The antibody Fv covered a patch of helices and adjoining loops on its target, a glutaredoxin domain-containing protein from Bacillus. This surface mixed aromatic and aliphatic side chains with polar groups and a few charges.

Target sequence: MKKIITVYGSDNCQFCIMLKIWLEKNGIKYAMKDVNQNDVKIEFQTYNAQGIPLIIIKDLETRTEQKIVGFNEERLKNAIIK

Starting binder: VH: QVQLQESGPGLVKPSETLSLTCTVSGFSSDVVVYHWVRQAPGKGLEWLGVIASDGRTYYNTPFTSRLTISVDTSKNQFSLKLSSVTAADTAVYYCARVDDSYNIHWGQGTLVTVSS VL: EIVLTQSPDFQSVTPKEKVTITCRASQSVGKYLHWYQQKPDQSPKLLIKHASTLASGIPSRFSGSGSGTDFTLTINSLEAEDAATYYCQQNLWLPWTFGQGTKLEIK

Computed backbone of the complex, before any changes:
Amino acid sequence: MKKIITVYGSDNCQFCIMLKIWLEKNGIKYAMKDVNQNDVKIEFQTYNAQGIPLIIIKDLETRTEQKIVGFNEERLKNAIIK
Amino acid sequence: QVQLQESGPGLVKPSETLSLTCTVSGFSSDVVVYHWVRQAPGKGLEWLGVIASDGRTYYNTPFTSRLTISVDTSKNQFSLKLSSVTAADTAVYYCARVDDSYNIHWGQGTLVTVSS
Amino acid sequence: EIVLTQSPDFQSVTPKEKVTITCRASQSVGKYLHWYQQKPDQSPKLLIKHASTLASGIPSRFSGSGSGTDFTLTINSLEAEDAATYYCQQNLWLPWTFGQGTKLEIK
């Protein structure tokens, strides 16, 4: 599985907490970026997302990128597992 | 169809520990978060803290030294303990649950009076 | 902490008129903004969830709109029973926060 998962979020976001639990329960490796840090905030703003968590899924085999905003279990399953 | 019910003593003496349990019934999902909120008489709503189904907690800053929230997923229960209570802790206490479909389910609330 | 600022704080209105209450968040809350009605000596009652979804049992004269930072609760034809205090609440960010409330009275 050649996917890189990056999460833009915060420890004070309840849906970010729910997302982390779901990812860990499913054995999915991810990098967490805290949007309260200045350099991360600037990076996050370039996506023009409507909120957090923002999940960036890079597929290294197809060279594609998918963005998911919020904790959407069905979309996450389809993008990462299925 | 998810229902939440607060239970515990309605009267607590000053300096003692306020203890409440919220029992959740109906359909349950694996990734949820549980909240406690209160409303003092004549005042607005005040959020106390949250516990996730895996035991992770986040407490509101004024309560970090006095508040403990715990969860027992095998019993579909979560609990609140607030130590060293004063009259300022008199309030209606509500439990709430947020699920993986982003639904919010509230309990009916229970009045706790802190008095000698 | 996300500050929710409601407007107006108080409004005296005539029955059958349209009432608009706004809630502005200090940071984006997406659609995770909810509206409650509270009458004197009663528990708060959920009216609108997720900015625009009417809660079960709530009359259709209530509606909500908005996303991000700017939200509106609308009562399209005010009835006497709608005299109450209205609160917005966000649950994206911890702590949850509530607006200061909007009190509606009937002329």

All structures, and every judgment of whether a mutation raised, lowered or preserved binding, were computed rather than measured. HC and LC mark the binder's heavy and light chains, and residues with neither label belong to the target. Numbering runs sequentially along each chain and follows no antibody scheme.

## Candidate 1: HC Asp100 and HC Tyr102

With glutamate in place of HC Asp100 and phenylalanine in place of HC Tyr102, both in CDR-H3, predicted binding went down. The aspartate had rested against target Phe71; glutamate lost that contact while staying near the like-charged Glu73. Phenylalanine still met Phe15 and Phe71 but, lacking a hydroxyl, gave up the hydrogen bond to the Phe71 backbone. LC Asn91 also lost its backbone bond to Gln14. Either mutation could have been responsible, and neither was kept.

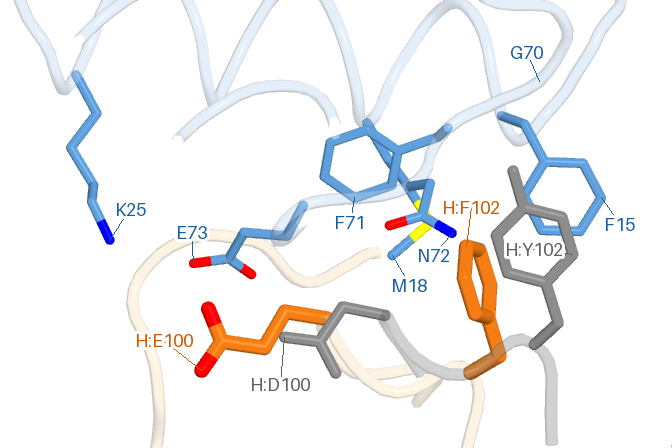
Glutamate in place of HC Asp100 and phenylalanine in place of HC Tyr102 near Phe15, Phe71 and Glu73, with old side chains gray, new ones orange and target residues blue. The close-ups each come from a single predicted structure, whose polar contacts are dashed; the text follows the consensus of the predictions, so the two can differ.

## Candidate 2: LC Leu94

The mutant with tyrosine in place of LC Leu94 was expected to bind far less avidly than the running best, still the starting design. This CDR-L3 leucine had lain against target Asn12 and Gln14, its backbone hydrogen-bonded to Asn12. The mutant could not be placed reliably on the target, so crowding by the larger ring was only a possible explanation.

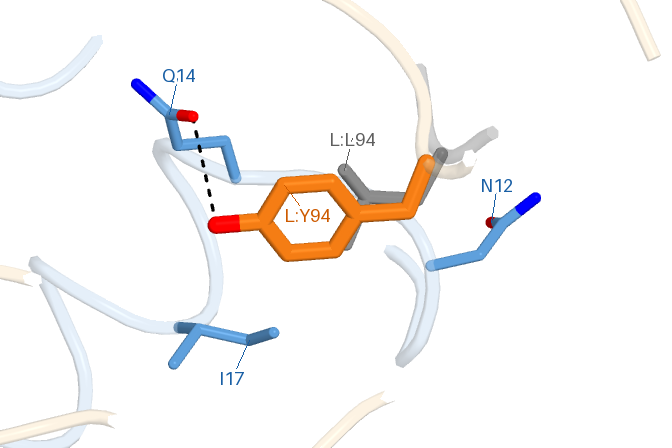
Tyrosine in place of LC Leu94, with target Asn12, Gln14 and Ile17.

## Candidate 3: LC Ser28

When glutamine was introduced in place of LC Ser28, modelled binding stayed about the same. Neither residue made lasting contact with the target from this CDR-L1 position, so the longer amide apparently had nothing to engage. Serine stayed.

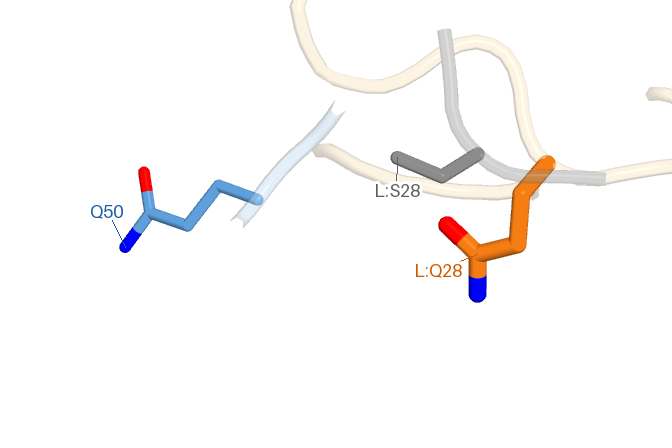
Glutamine in place of LC Ser28, with target Gln50.

## Candidate 4: LC Leu94

Serine in place of LC Leu94 yielded a much looser predicted binder and was dropped. No trustworthy model of the complex emerged. Serine was plausibly too small to cover target Asn12 and Gln14 as leucine had, which, together with the tyrosine result, suggested a preference for intermediate size.

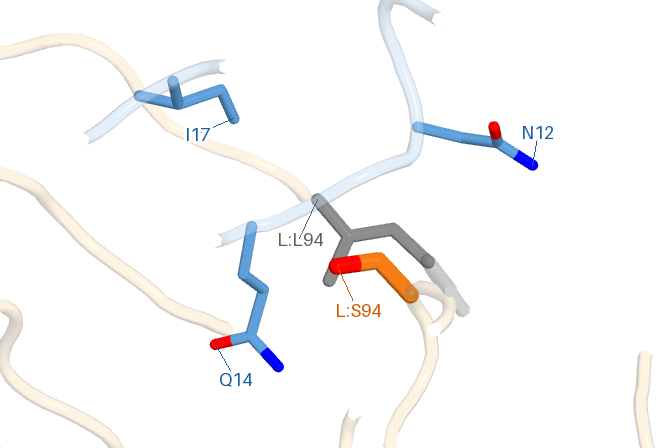
Serine in place of LC Leu94, with target Asn12, Gln14 and Ile17.

## Candidate 5: HC Tyr58

The binder received leucine in place of HC Tyr58, in CDR-H2, with no net effect on computed binding. The ring had leaned on target Asn12, whereas leucine only grazed Asp11 and Asn12. Asn12 also lost its contact with LC Trp93 and a hydrogen bond from the LC Leu94 backbone. These interactions seemed to contribute little, and the running best was unchanged.

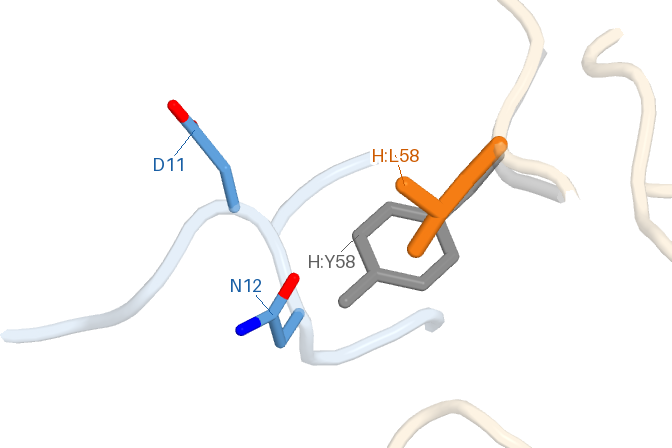
Leucine in place of HC Tyr58, with target Asp11 and Asn12.

## Candidate 6: HC Tyr58

With glutamine in place of HC Tyr58, predicted binding went up. Ring contact with target Asn12 gave way to a hydrogen bond to the Asp11 backbone, although LC Leu94 again lost a backbone bond to Asn12. A flexible amide probably suited this polar loop because it could pair with the main chain, which a leucine side chain could not. This candidate became the running best.

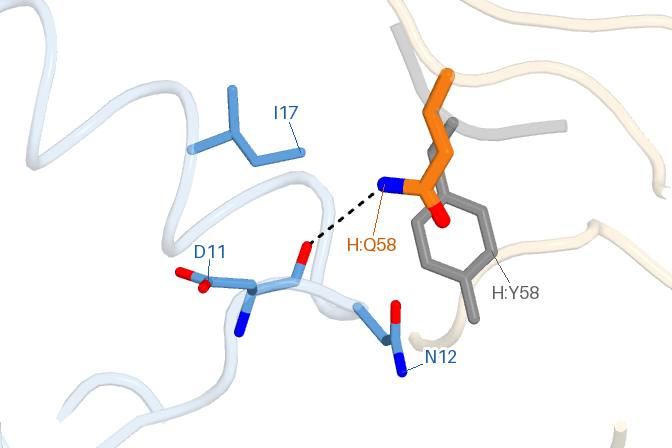
Glutamine in place of HC Tyr58, with target Asp11, Asn12 and Ile17.

## Candidate 7: HC Asp54

The mutant carrying valine in place of HC Asp54, in CDR-H2, was expected to bind less avidly than the running best. Both residues touched target Ile21. Valine removed a negative charge near Glu24, and HC Val33 gained contact with Gln14. These changes looked favorable, so the contacts did not explain the decline. Aspartate was retained.

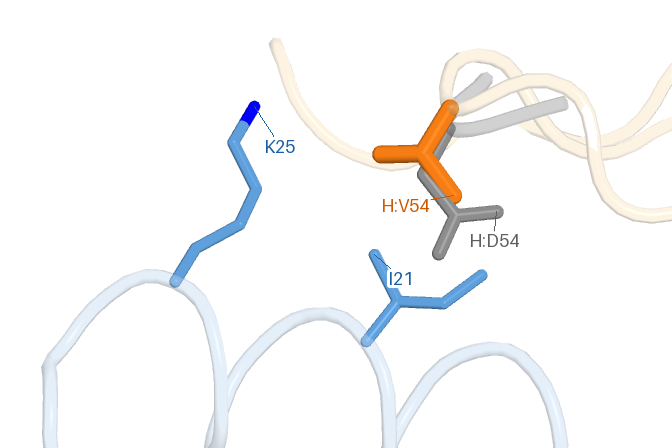
Valine in place of HC Asp54, with target Ile21 and Lys25.

## Candidate 8: LC Asn91

When threonine was introduced in place of LC Asn91, computed binding held about level. This CDR-L3 position hydrogen-bonded to target Gln14 through its backbone in both versions, which probably explained the tolerance. LC Trp96 gained packing against Gln14 without evident benefit, and the mutation was not adopted.

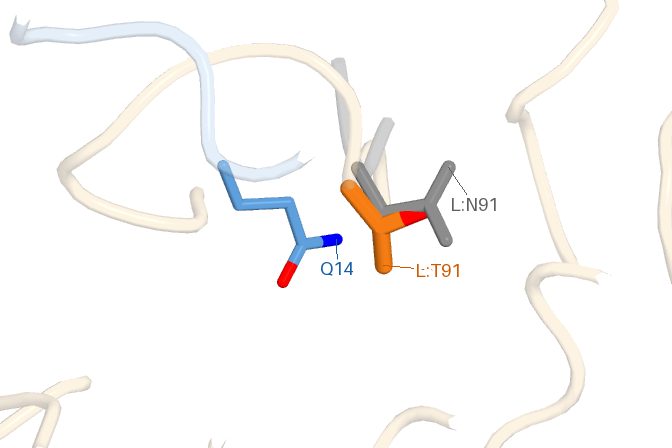
Threonine in place of LC Asn91, with target Gln14.

## Candidate 9: HC His35

Arginine in place of HC His35 yielded a far looser binder in the prediction. The CDR-H1 histidine had hydrogen-bonded to target Gln14, which CDR-H3 and CDR-L3 also held. A long, charged side chain may have been hard to accommodate there, though the modelled complex was too uncertain to show it. Histidine stayed.

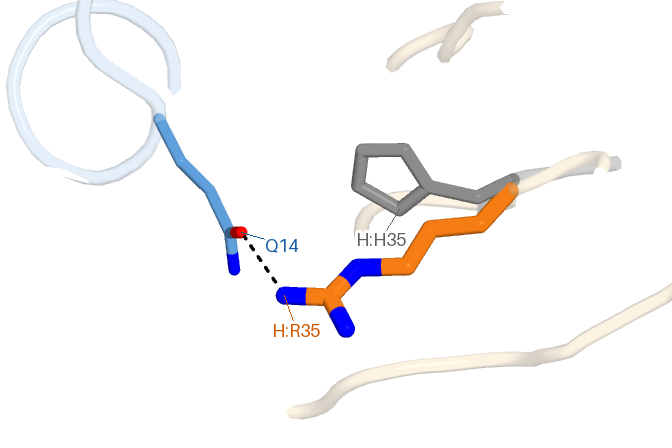
Arginine in place of HC His35, with target Gln14.

## Candidate 10: HC Val33

The binder was given methionine in place of HC Val33, in CDR-H1, and a predicted enhancement of binding followed. Valine had reached only target Met18, while methionine lay along Gln14, Ile17 and Met18. LC Trp93 also picked up contact with Ser10. The longer, flexible, nonpolar side chain appeared to fill space along the helix face, and it joined HC Gln58 in the running best.

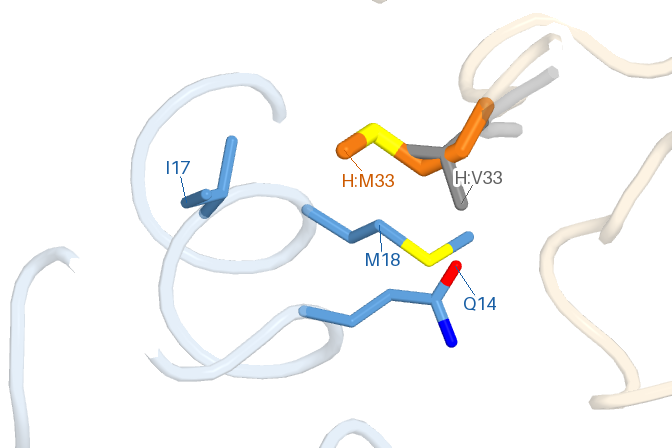
Methionine in place of HC Val33, with target Gln14, Ile17 and Met18.

## Candidate 11: HC Tyr34 and HC Ser101

With arginine in place of HC Tyr34 and asparagine in place of HC Ser101, predicted binding rose. HC position 34, in CDR-H1, made no stable target contact before or after. In CDR-H3, serine had made none either, but asparagine settled against target Phe15 and Gly70 and hydrogen-bonded to the Phe71 backbone through both its main chain and its side chain.

Elsewhere, the HC Val31 backbone gained a bond to Glu73, HC Val98 met Met18 and LC Leu92 met Ile52. HC Asp54 was no longer close to Glu24, and HC Arg56 left Ile17 and Ile21. Asparagine made the visible new contacts, but an indirect effect of arginine could not be excluded. Both mutations were carried forward.

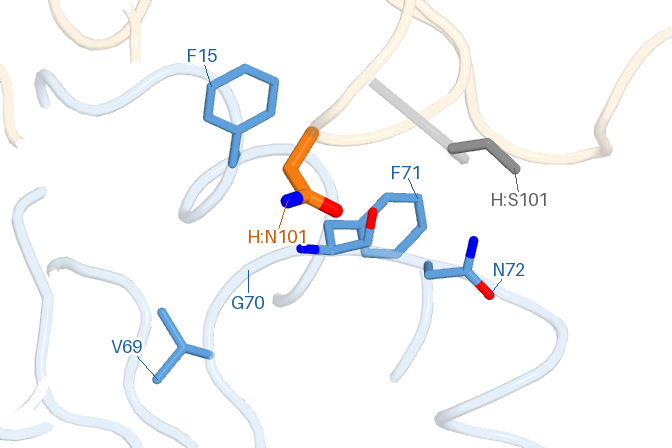
Asparagine in place of HC Ser101, with target Phe15, Gly70 and Phe71 and the old binder laid onto the new pose.

## Candidate 12: LC Leu94

The mutant with threonine in place of LC Leu94 was predicted to bind less avidly than the running best. Threonine preserved the main-chain pairing with target Asn12 and added a hydrogen bond to that residue's backbone, while HC Arg56 regained Ile17. However, leucine's packing against Gln14 disappeared. That cover seemed worth more than the added bond, and leucine was kept.

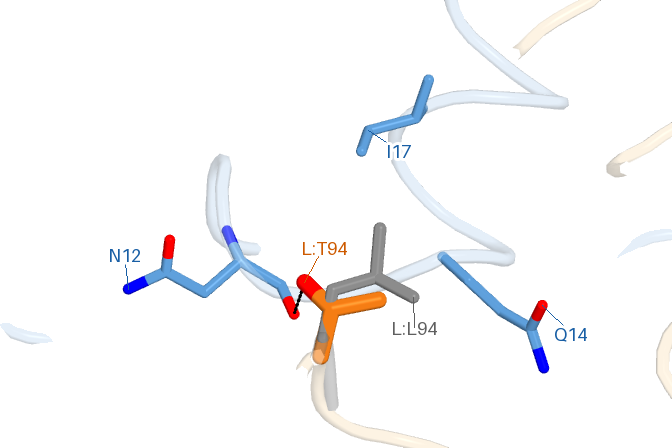
Threonine in place of LC Leu94, with target Asn12, Gln14 and Ile17.

## Candidate 13: HC Asn101

When isoleucine was introduced in place of HC Asn101, modelled binding weakened. Isoleucine found no lasting hold, forfeiting the bonds to target Phe71 and the contacts with Phe15 and Gly70. HC Val31 lost its bond to Glu73, and HC Val98 left Met18. A branched hydrocarbon, unable to hydrogen-bond as the amide had, probably let the loop shift. Asparagine stayed.

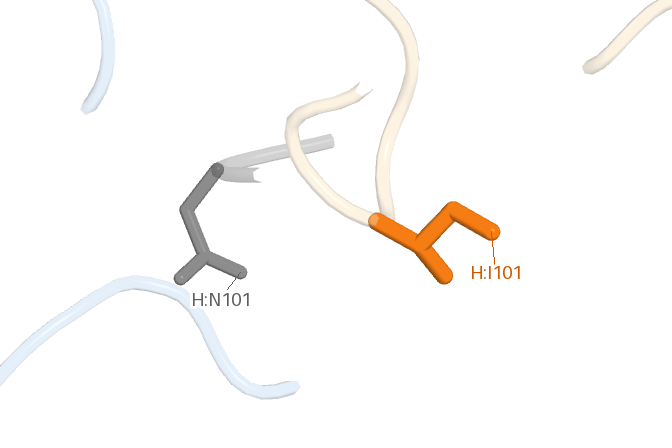
Isoleucine in place of HC Asn101, with the old binder laid onto the new pose and no target residue close enough to draw.

## Candidate 14: LC Tyr32 and LC Leu92

Valine in place of LC Tyr32 and aspartate in place of LC Leu92, applied together, yielded a looser predicted binder. The CDR-L1 tyrosine had pressed against target Phe15 and hydrogen-bonded to the Ile52 backbone; valine merely brushed Phe15. In CDR-L3, aspartate kept the main-chain bond with Gln14 but shed leucine's contacts with Cys13, Phe15 and Ile52. HC Asn101 also lost its packing, although HC Asp100 gained contacts with Phe71 and Glu73. Uncovering the nonpolar patch was a likely cause, but the mutations' shares were inseparable. Both were discarded.

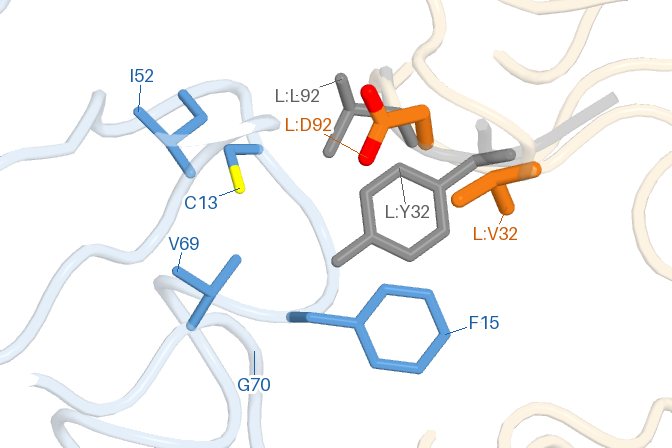
Valine in place of LC Tyr32 and aspartate in place of LC Leu92, with target Cys13, Phe15 and Ile52.

## Candidate 15: HC His35

The binder received tryptophan in place of HC His35, and severe impairment of computed binding followed. No dependable bound arrangement was found. Like arginine, tryptophan is larger than histidine, which suggested that bonding to target Gln14 here called for a compact side chain. The running best stood.

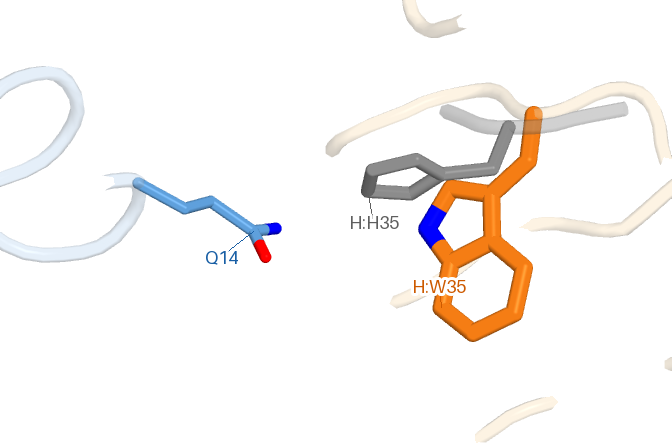
Tryptophan in place of HC His35, with target Gln14.

## Candidate 16: HC Asn101

With leucine in place of HC Asn101, predicted binding fell. Leucine only skimmed target Asn72, losing the hold on Phe15, Gly70 and Phe71, and HC Val31, HC Val98 and LC Leu92 also lost contacts. HC Asp100 came against Phe71 and the like-charged Glu73. Because leucine roughly matches asparagine in shape, the result pointed to the amide's hydrogen bonding, and asparagine was retained.

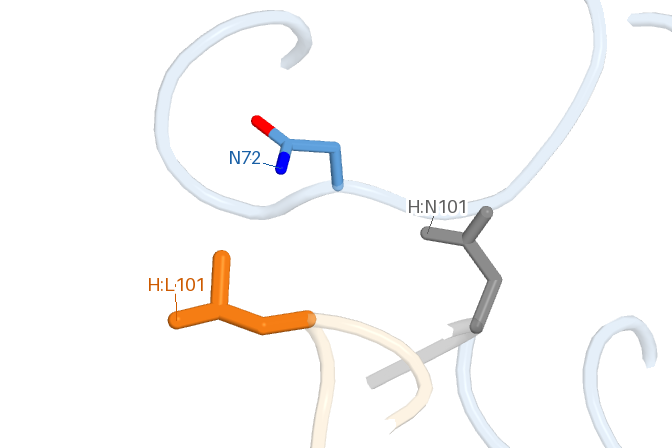
Leucine in place of HC Asn101, with target Asn72 and the old binder laid onto the new pose.

## Candidate 17: LC Trp93

The mutant with phenylalanine in place of LC Trp93 was expected to bind much as the running best did. The smaller CDR-L3 ring still covered target Asn12, Cys13 and Ile52, losing only Ser10. It apparently supplied most of the useful surface, but was not adopted.

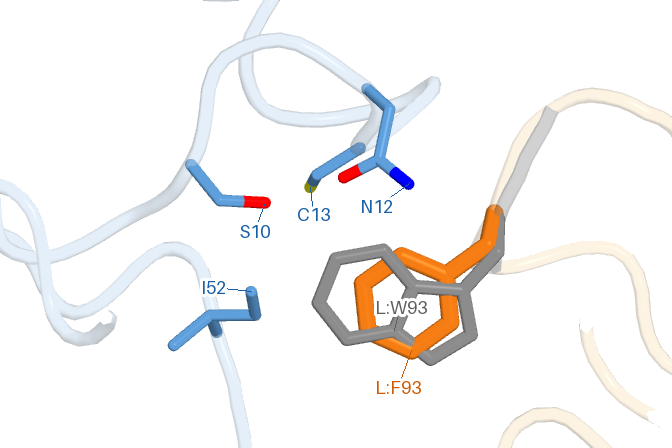
Phenylalanine in place of LC Trp93, with target Ser10, Asn12, Cys13 and Ile52.

## Candidate 18: LC Lys31 and LC Leu92

When asparagine in place of LC Lys31 and methionine in place of LC Leu92 were introduced, modelled binding stayed about the same. The CDR-L1 lysine had scarcely reached target Gln50, whereas asparagine paired with it backbone to backbone. Methionine kept the Gln14 bond and the Ile52 contact but lost Cys13 and Phe15. A gain may have offset a loss, or both may have been minor. Neither mutation was kept.

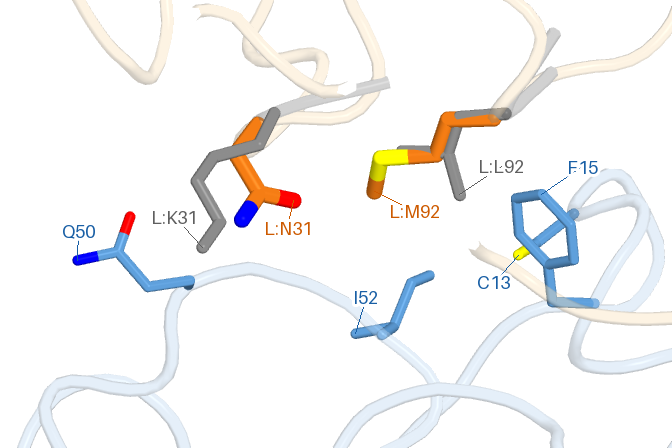
Asparagine in place of LC Lys31 and methionine in place of LC Leu92, with target Cys13, Phe15, Gln50 and Ile52.

## The overall best

Candidate 11 was the best design, with predicted binding far better than at the start and a confidently modelled interface. It carried HC Met33, HC Arg34, HC Gln58 and HC Asn101 with an unchanged light chain.

Final binder: VH: QVQLQESGPGLVKPSETLSLTCTVSGFSSDVVMRHWVRQAPGKGLEWLGVIASDGRTQYNTPFTSRLTISVDTSKNQFSLKLSSVTAADTAVYYCARVDDNYNIHWGQGTLVTVSS VL: EIVLTQSPDFQSVTPKEKVTITCRASQSVGKYLHWYQQKPDQSPKLLIKHASTLASGIPSRFSGSGSGTDFTLTINSLEAEDAATYYCQQNLWLPWTFGQGTKLEIK

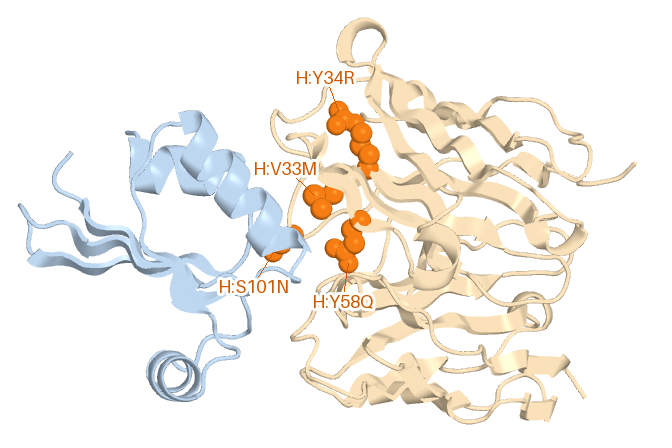
The whole final complex, with the target pale blue, the binder pale orange and side chains that differ from the start as orange spheres.

## What the target wanted

The predictions favored a close fit around target Gln14, with a compact hydrogen-bonding histidine at HC 35 and a medium-sized nonpolar leucine at LC 94. Along the same helix they preferred methionine's reach at HC 33, while HC Val31 and HC Val98, never varied, added nonpolar contact with Met18. Where target backbone was accessible, they favored amides: glutamine at HC 58 for Asp11, and asparagine at HC 101 for Phe71. The contribution of HC Arg34 remained unresolved.

Over Cys13, Phe15 and Ile52, the models favored aromatic or sizeable nonpolar side chains at LC 32, LC 92 and LC 93, while LC 28 and LC 91 tolerated the mutations tried. The predictions argued most strongly against bulkier residues at HC 35 and against tyrosine or serine at LC 94. They also disfavored threonine at LC 94, branched hydrocarbons at HC 101, valine at HC 54, glutamate at HC 100 paired with phenylalanine at HC 102, and valine at LC 32 paired with aspartate at LC 92.